The target is a cyanobacterial TolC family protein, or possibly one domain of it. The site combines a helical surface (L136, T137, I139, Q140, D143, L144, Q147, R184, I188 and Y191) with loop residues (L11 to V14, N16 and T18).

Target sequence: MNISASDPVKLAGVWNQTVEETIILAFQNRPELPKFIAQRNISIQRRRQALSQLEPQISLVASYSLLDQFNDNNSVTDGYSLGVQASLNLFDGGAARARAAQEKANITIAEGNFAKQREQIRFDVEQQYTQLQSNLTNIQTTDLALQQAKEALRLARLRFQAGVGTQTDVIAAENDLTRAESDRVTAILNYNRAFAFLQRAITARVR

The binder is a nanobody, numbered sequentially along its chain rather than by an antibody convention.

Starting sequence: DVQLVESGGGLVQPGGSLRLSCAASESSFSLFAMAWYRQGPGEQRELVAVIFSSGLTNYADSVKGRFTISRDNAKNMVYLLMSNLRPEDTAVYYCNRLLDEPWGQGTQVTVSS

The predicted pose of the binder on its target:
Amino acid sequence: MNISASDPVKLAGVWNQTVEETIILAFQNRPELPKFIAQRNISIQRRRQALSQLEPQISLVASYSLLDQFNDNNSVTDGYSLGVQASLNLFDGGAARARAAQEKANITIAEGNFAKQREQIRFDVEQQYTQLQSNLTNIQTTDLALQQAKEALRLARLRFQAGVGTQTDVIAAENDLTRAESDRVTAILNYNRAFAFLQRAITARVR
Amino acid sequence: DVQLVESGGGLVQPGGSLRLSCAASESSFSLFAMAWYRQGPGEQRELVAVIFSSGLTNYADSVKGRFTISRDNAKNMVYLLMSNLRPEDTAVYYCNRLLDEPWGQGTQVTVSS
Repeated sequence: MNISASDPVKLAGVWNQTVEETIILAFQNRPELPKFIAQRNISIQRRRQALSQLEPQISLVASYSLLDQFNDNNSVTDGYSLGVQASLNLFDGGAARARAAQEKANITIAEGNFAKQREQIRFDVEQQYTQLQSNLTNIQTTDLALQQAKEALRLARLRFQAGVGTQTDVIAAENDLTRAESDRVTAILNYNRAFAFLQRAITARVR
Repeated sequence: DVQLVESGGGLVQPGGSLRLSCAASESSFSLFAMAWYRQGPGEQRELVAVIFSSGLTNYADSVKGRFTISRDNAKNMVYLLMSNLRPEDTAVYYCNRLLDEPWGQGTQVTVSS
């Protein structure tokens, strides 16, 4: 891929938040953590539902009946009954307790996944924060190397024009300058990559 | 052994402008990335702007579009043109080589109505 002079590579910005502030923001904004909180809460409700089958059930029962007696006096009798029924399932073969135990295990899994993911987020942010600082230093180093390569080429051309240098020396300096230009672009891109990681880590964006 | 002297600070109303100057005593000044930092009351020093020897610049988000860093290598000077100043820009401003120590005295900028 060729880098055109018409659109030079730019730095993404300055990161002034501390590593700890960045970690806190990442915890607040990464969707992985709310996902496991939601899964835990679902399992808590499913456990509650399973255990509710061991509670008394109270029902209203209403019935209407129509009796027609066929005799010499044709009469129709109707009646209503209204009652309250209470039932309690004291034993269901252990099914409700087994479902509750299953959901308790799911709560533990979700809590473990939350803790694991939180530590992974912290580690990734710390790693990229350190990389950002190292990349900043490398931009300074490669920028200086580029300026030195430019001066070396200028000198090589002057020596060649004065008859005290060779064309081979000029070509070598040109190659060194091209390498220094490439190294500087790479350093800027590495910085921008770490910067972009930190920005993504503290925003609610999913990409 | 580089000495850096910051100047140009003062009291300014919100929306005003100031130009900070940084004079370096060393002739090798043109080889180094130079930066402006600031430290507000009770805050840690933060990087505001950097200018590399090639002229490449980088700015904190809080000042992008309002502040401009520049350098004059012939005079060994770095400038920070601050426009549309806000009360939160109140701080002591320091000039230094990027990631270097020690710090100078700085120049106070106060933005208040």

All structures and binding effects here are computed, not measured. Each step is compared with the baseline, the best design so far, and mutations always name binder residues.

What happens with F52L, in CDR2? Predicted affinity falls sharply. F52 rests against the target's L11, I139 and Q140, whereas the leucine variant cannot be placed reliably. A broad aromatic ring probably bridges the target's loop and helix better than a smaller, branched side chain.

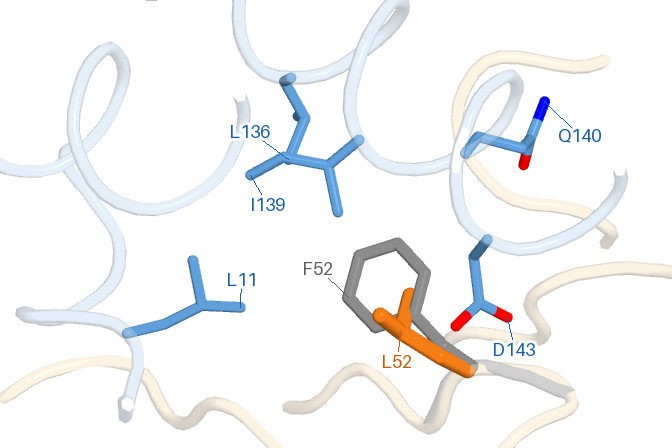
F52L is overlaid on the baseline pose near target L11, I139 and Q140, with the old side chain gray, the new one orange and target residues blue. Only one of the repeated predictions is pictured each time, with dashes for its possible hydrogen bonds; a bond that most other predictions lack is treated as absent in the text.

How do N58F, Y59G, L98F and L99Y fare together? They bring a large predicted loss. In the baseline, N58 and Y59 hold the target's loop around G13 and V14, while L98 and L99 touch its L136. The nanobody now shifts: F58 meets target R207, G59 makes no lasting contact, F98 meets Q28, and Y99 lies against F27, Q28, L33, I37 and F114. Contacts with target Q140 and N16 also go. The new packing apparently cannot replace the old, though no single mutation can be blamed.

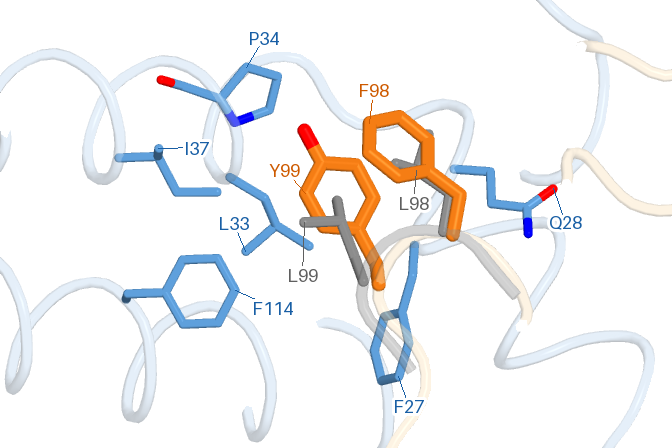
L99Y and L98F appear near target F27, Q28 and L33, with the old binder overlaid on the new pose.

What about L98G alone, in CDR3? Predicted affinity is much lower. Glycine removes the side chain that touches target L136, and no dependable pose emerges. Lost hydrophobic contact and a looser backbone could both contribute.

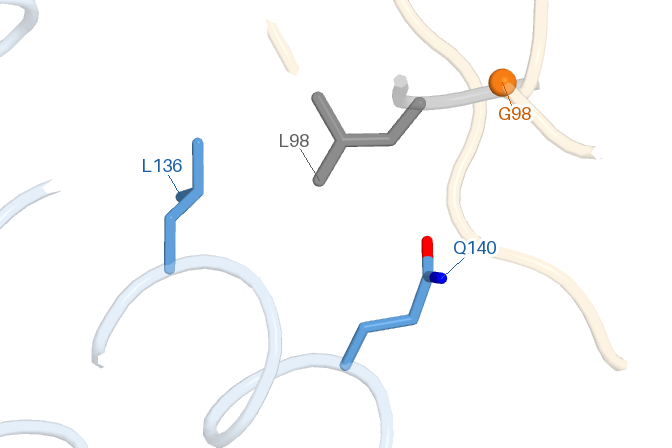
L98G is overlaid on the baseline pose beside target L136 and Q140.

Does A33S, in CDR1, make a difference? The predicted loss is large. A33 sits against target Q140, and with serine the binding position becomes uncertain. The added hydroxyl may be crowded, or buried without a hydrogen-bond partner.

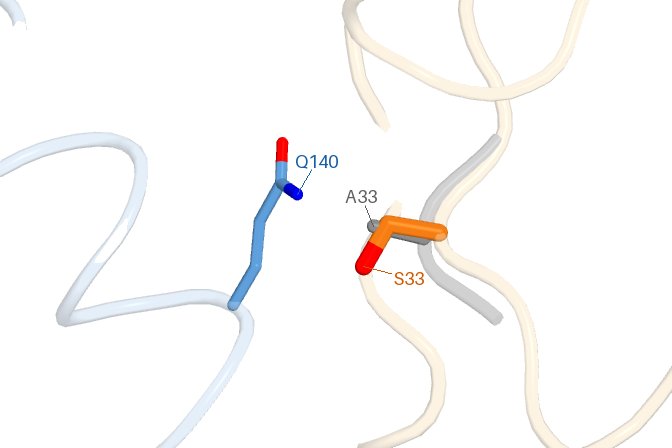
A33S is shown beside target Q140.

What does S54R do in CDR2? Predicted affinity drops steeply. S54 hydrogen-bonds to target D143 through both backbone and side chain. Arginine could in principle pair with that aspartate, yet the variant finds no convincing pose. It may be too long for the spot, and the target's own positive R184 is nearby.

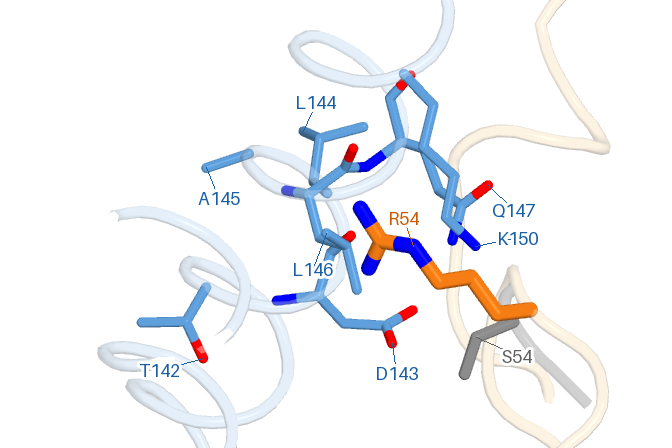
S54R is overlaid on the baseline pose near target D143, Q147 and K150.

And L98V? Again predicted affinity is far lower, with no reliable pose to replace the one in which leucine meets target L136. Valine is hydrophobic but shorter, so this result and the glycine one suggest that reach matters here.

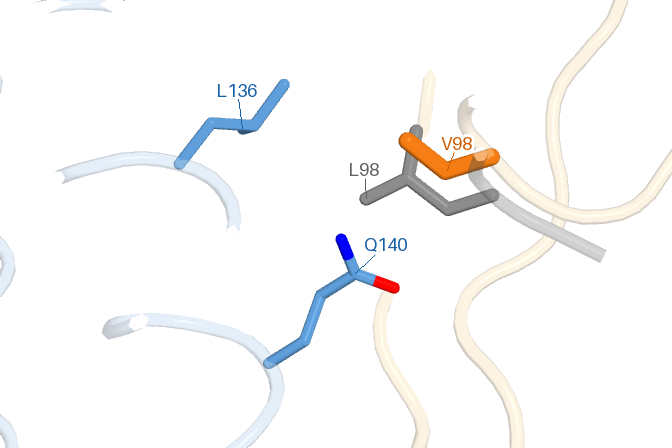
L98V is shown near target L136 and Q140.

How does S54D compare? Predicted affinity is essentially unchanged, and the baseline keeps serine. Aspartate gives up the hydrogen bonds to target D143 and sits close to that like charge, but forms a salt bridge with target R184. These effects plausibly cancel.

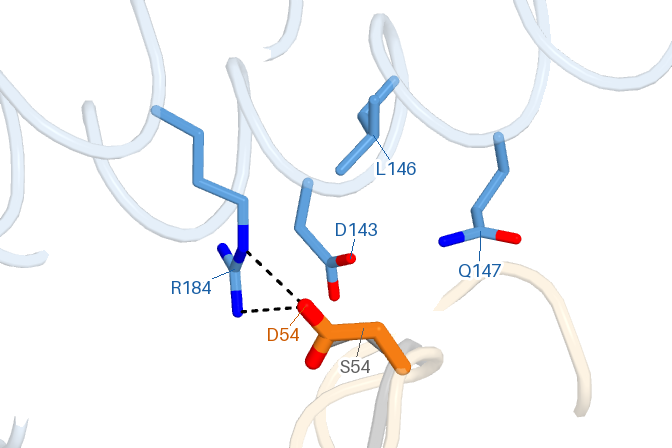
S54D is shown with target D143, Q147 and R184.

What comes of combining L31F, Y59S, L98T and L99D? Predicted affinity falls a long way. The original residues touch target L144, the V14 backbone and L136, while the variant has no trustworthy pose. Polar replacements seem ill suited to the greasy L136, but their effect cannot be separated from the rest.

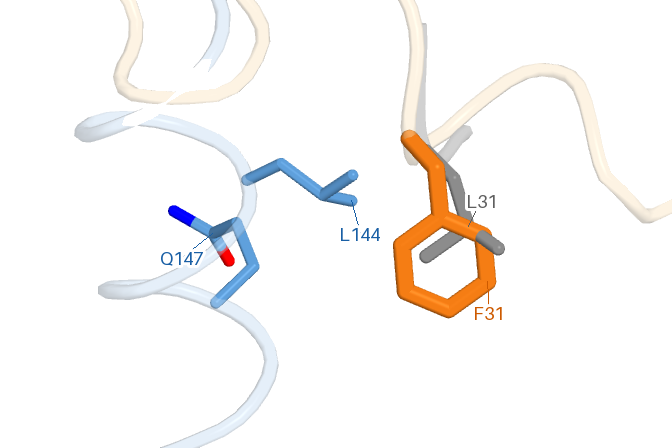
L31F is shown near target L144 and Q147.

What if L31N, S54R, N58P and L98A arrive together? The result is a heavy predicted loss, with the binder's placement unresolved. These positions previously met target L144, D143, the G13 loop and L136, respectively. S54R is already costly alone, so this step says little about the others.

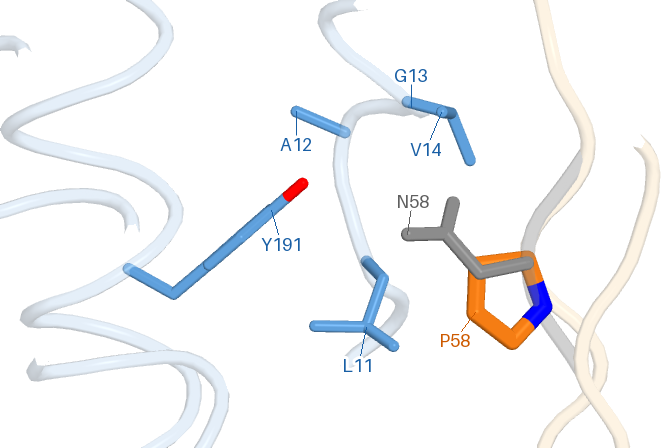
N58P is overlaid on the baseline pose near target L11, G13 and V14.

Where does S54Y lead? Predicted affinity is much lower, and serine's hydrogen bonds to target D143 give way to an uncertain pose. With arginine and tyrosine both costly and aspartate tolerated, the position seems to need a compact side chain.

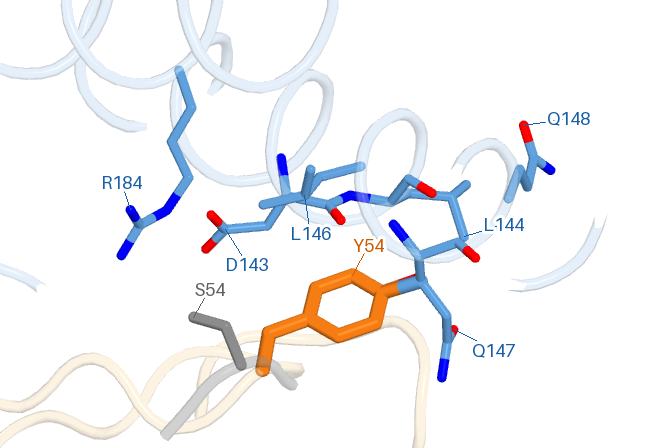
S54Y is shown near target D143, Q147 and R184.

What is the effect of L56W, also in CDR2? Predicted affinity falls markedly. L56 nestles against target L11 and I188, but the tryptophan variant has no credible pose. Its rigid double ring is probably too bulky for this hydrophobic patch.

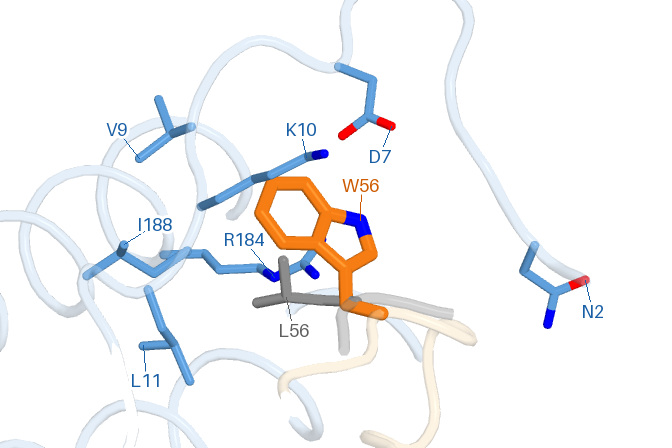
L56W is shown near target L11, R184 and I188.

How does N58M fare in CDR2? Predicted affinity rises, and this design becomes the baseline. Asparagine touches target L11, G13 and V14 and hydrogen-bonds to the G13 backbone. Methionine loses that bond, keeps the packing and reaches target Y191 as well. A nonpolar side chain likely suits these largely hydrophobic surroundings better than an amide.

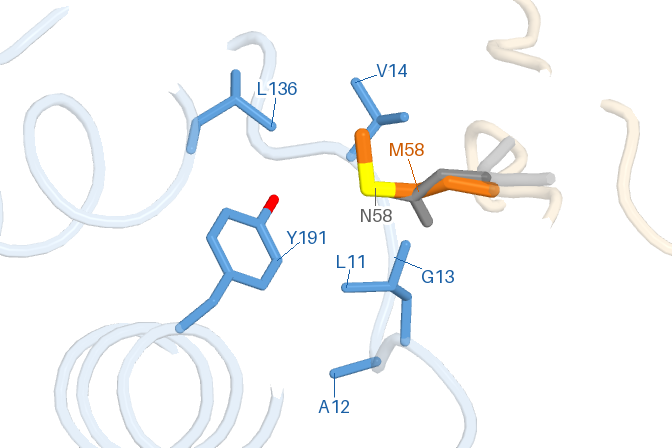
N58M is shown with target L11, G13, V14 and Y191.

What follows from S28G, A33S, S53T and M58D? Predicted affinity is far lower, and the pose is undetermined. S28 has no stable target contact, but A33 meets target Q140, S53 bonds to D143, and M58 covers the patch from L11 to Y191. A33S was costly in the starting design and a charge at 58 may add to that, though neither is isolated here.

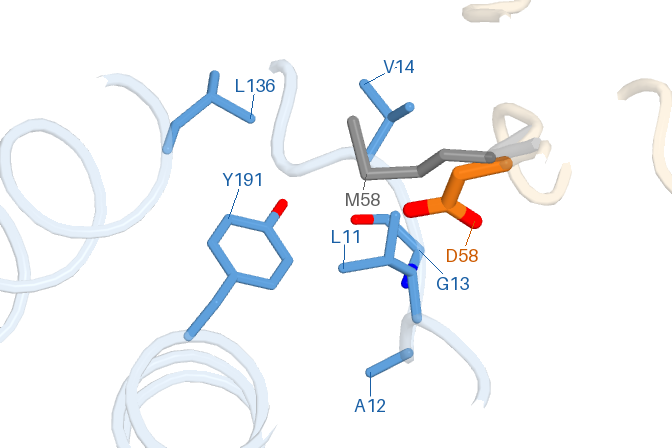
M58D is overlaid on the baseline pose near target L11, V14 and Y191.

And F32L, S53T, M58N and L98S? They give a large predicted loss without a reliable pose. F32 has no persistent target contact, while S53 bonds to target D143. M58N undoes the earlier predicted gain, and L98S shortens a side chain that now touches target L136 and Q140. Either could contribute, so the effects of F32L and S53T remain unknown.

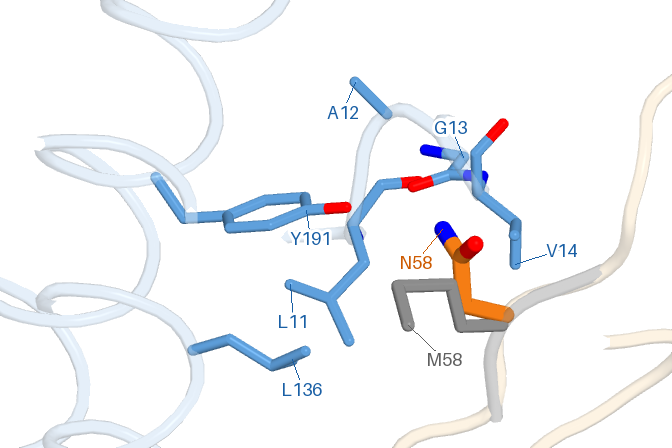
M58N is overlaid on the baseline pose near target L11, V14 and Y191.

What do L31N, F32N, S53I and D100G do as a group? Predicted affinity is higher, and all four join M58 in the baseline. I53 loses serine's side-chain hydrogen bond to target D143, keeps the backbone one, and adds packing against L144 and Q147. N31 still touches target L144, N32 only grazes Q140, and position 100 stays without lasting contact. Binder L99 lets go of target L136. Isoleucine's nonpolar contact is a plausible source of the predicted gain, but no variant tests it alone.

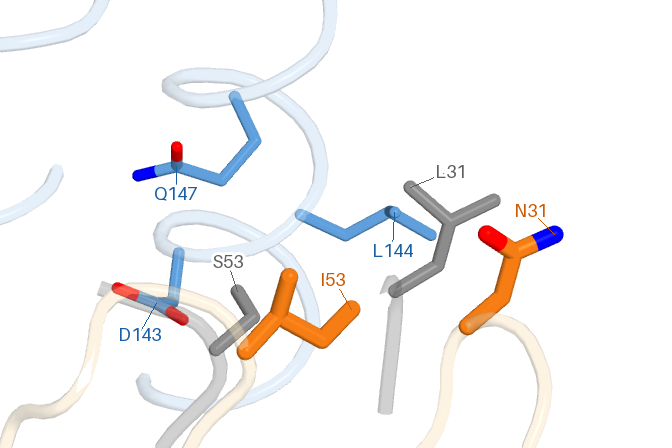
S53I and L31N are shown with target D143, L144 and Q147.

Does M58A change anything? Predicted affinity holds about level, and methionine stays. M58 by now touches target L11, G13, V14, L136 and Y191, whereas alanine reaches only L11 and G13. At target N16, binder E46 gains contact while L47 loses its backbone hydrogen bond. The contacts do not explain why so much packing is dispensable. Nonpolar character may matter more than length here.

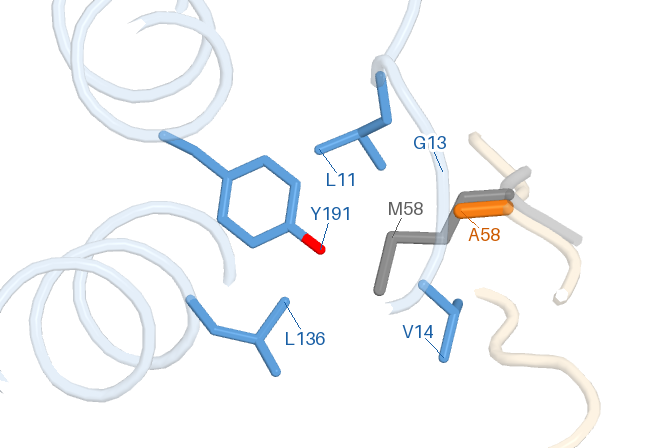
M58A is shown with target L11, G13, V14, L136 and Y191.

What about S28I, in CDR1? Predicted affinity barely moves, and serine is retained. Neither residue makes sustained contact with the target, which probably explains the indifference.

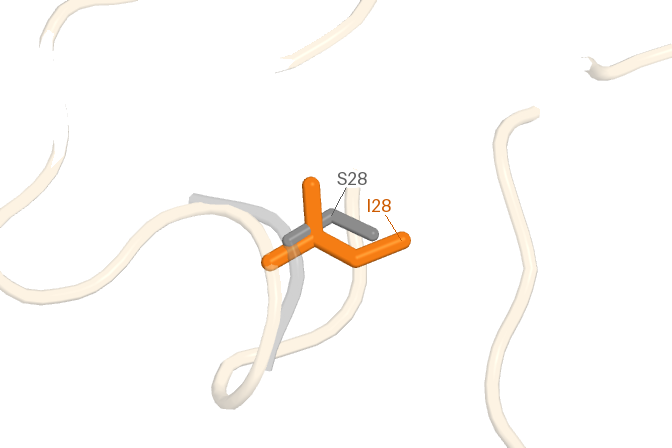
S28I is shown with no target residue close enough to draw.

The best design overall carries L31N, F32N, S53I, N58M and D100G. Its predicted affinity is far higher than that of the start, although the modelled interface is only moderately certain.

Final sequence: DVQLVESGGGLVQPGGSLRLSCAASESSFSNNAMAWYRQGPGEQRELVAVIFISGLTMYADSVKGRFTISRDNAKNMVYLLMSNLRPEDTAVYYCNRLLGEPWGQGTQVTVSS

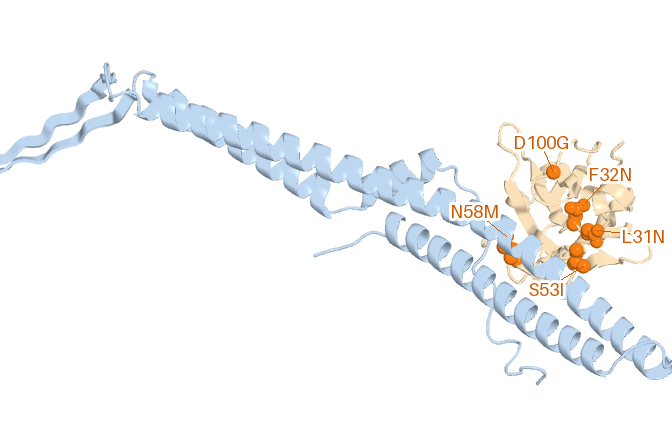
The final complex has the target in pale blue, the binder in pale orange and the side chains that differ from the start as orange spheres.

For this target, the predictions favor an interface centered on CDR2: aromatic F52 against the target's L11, I139 and Q140, medium-sized L56 against its L11 and I188, and a nonpolar residue at 58 beside its L11 and G13. They favor a compact polar residue at 54 near target D143 and R184. Isoleucine at 53 fits against target L144 and Q147, though its support comes only from a combined step.

Around this core, the predictions favor small A33 against target Q140 and full-length L98 against target L136. Binder L47, Y59 and K64 hold the target's loop through hydrogen bonds in the final model, but were never varied alone. The changes to avoid, by these predictions, are shrinking 52 or 98, adding a hydroxyl at 33, and putting bulky side chains at 54 or 56.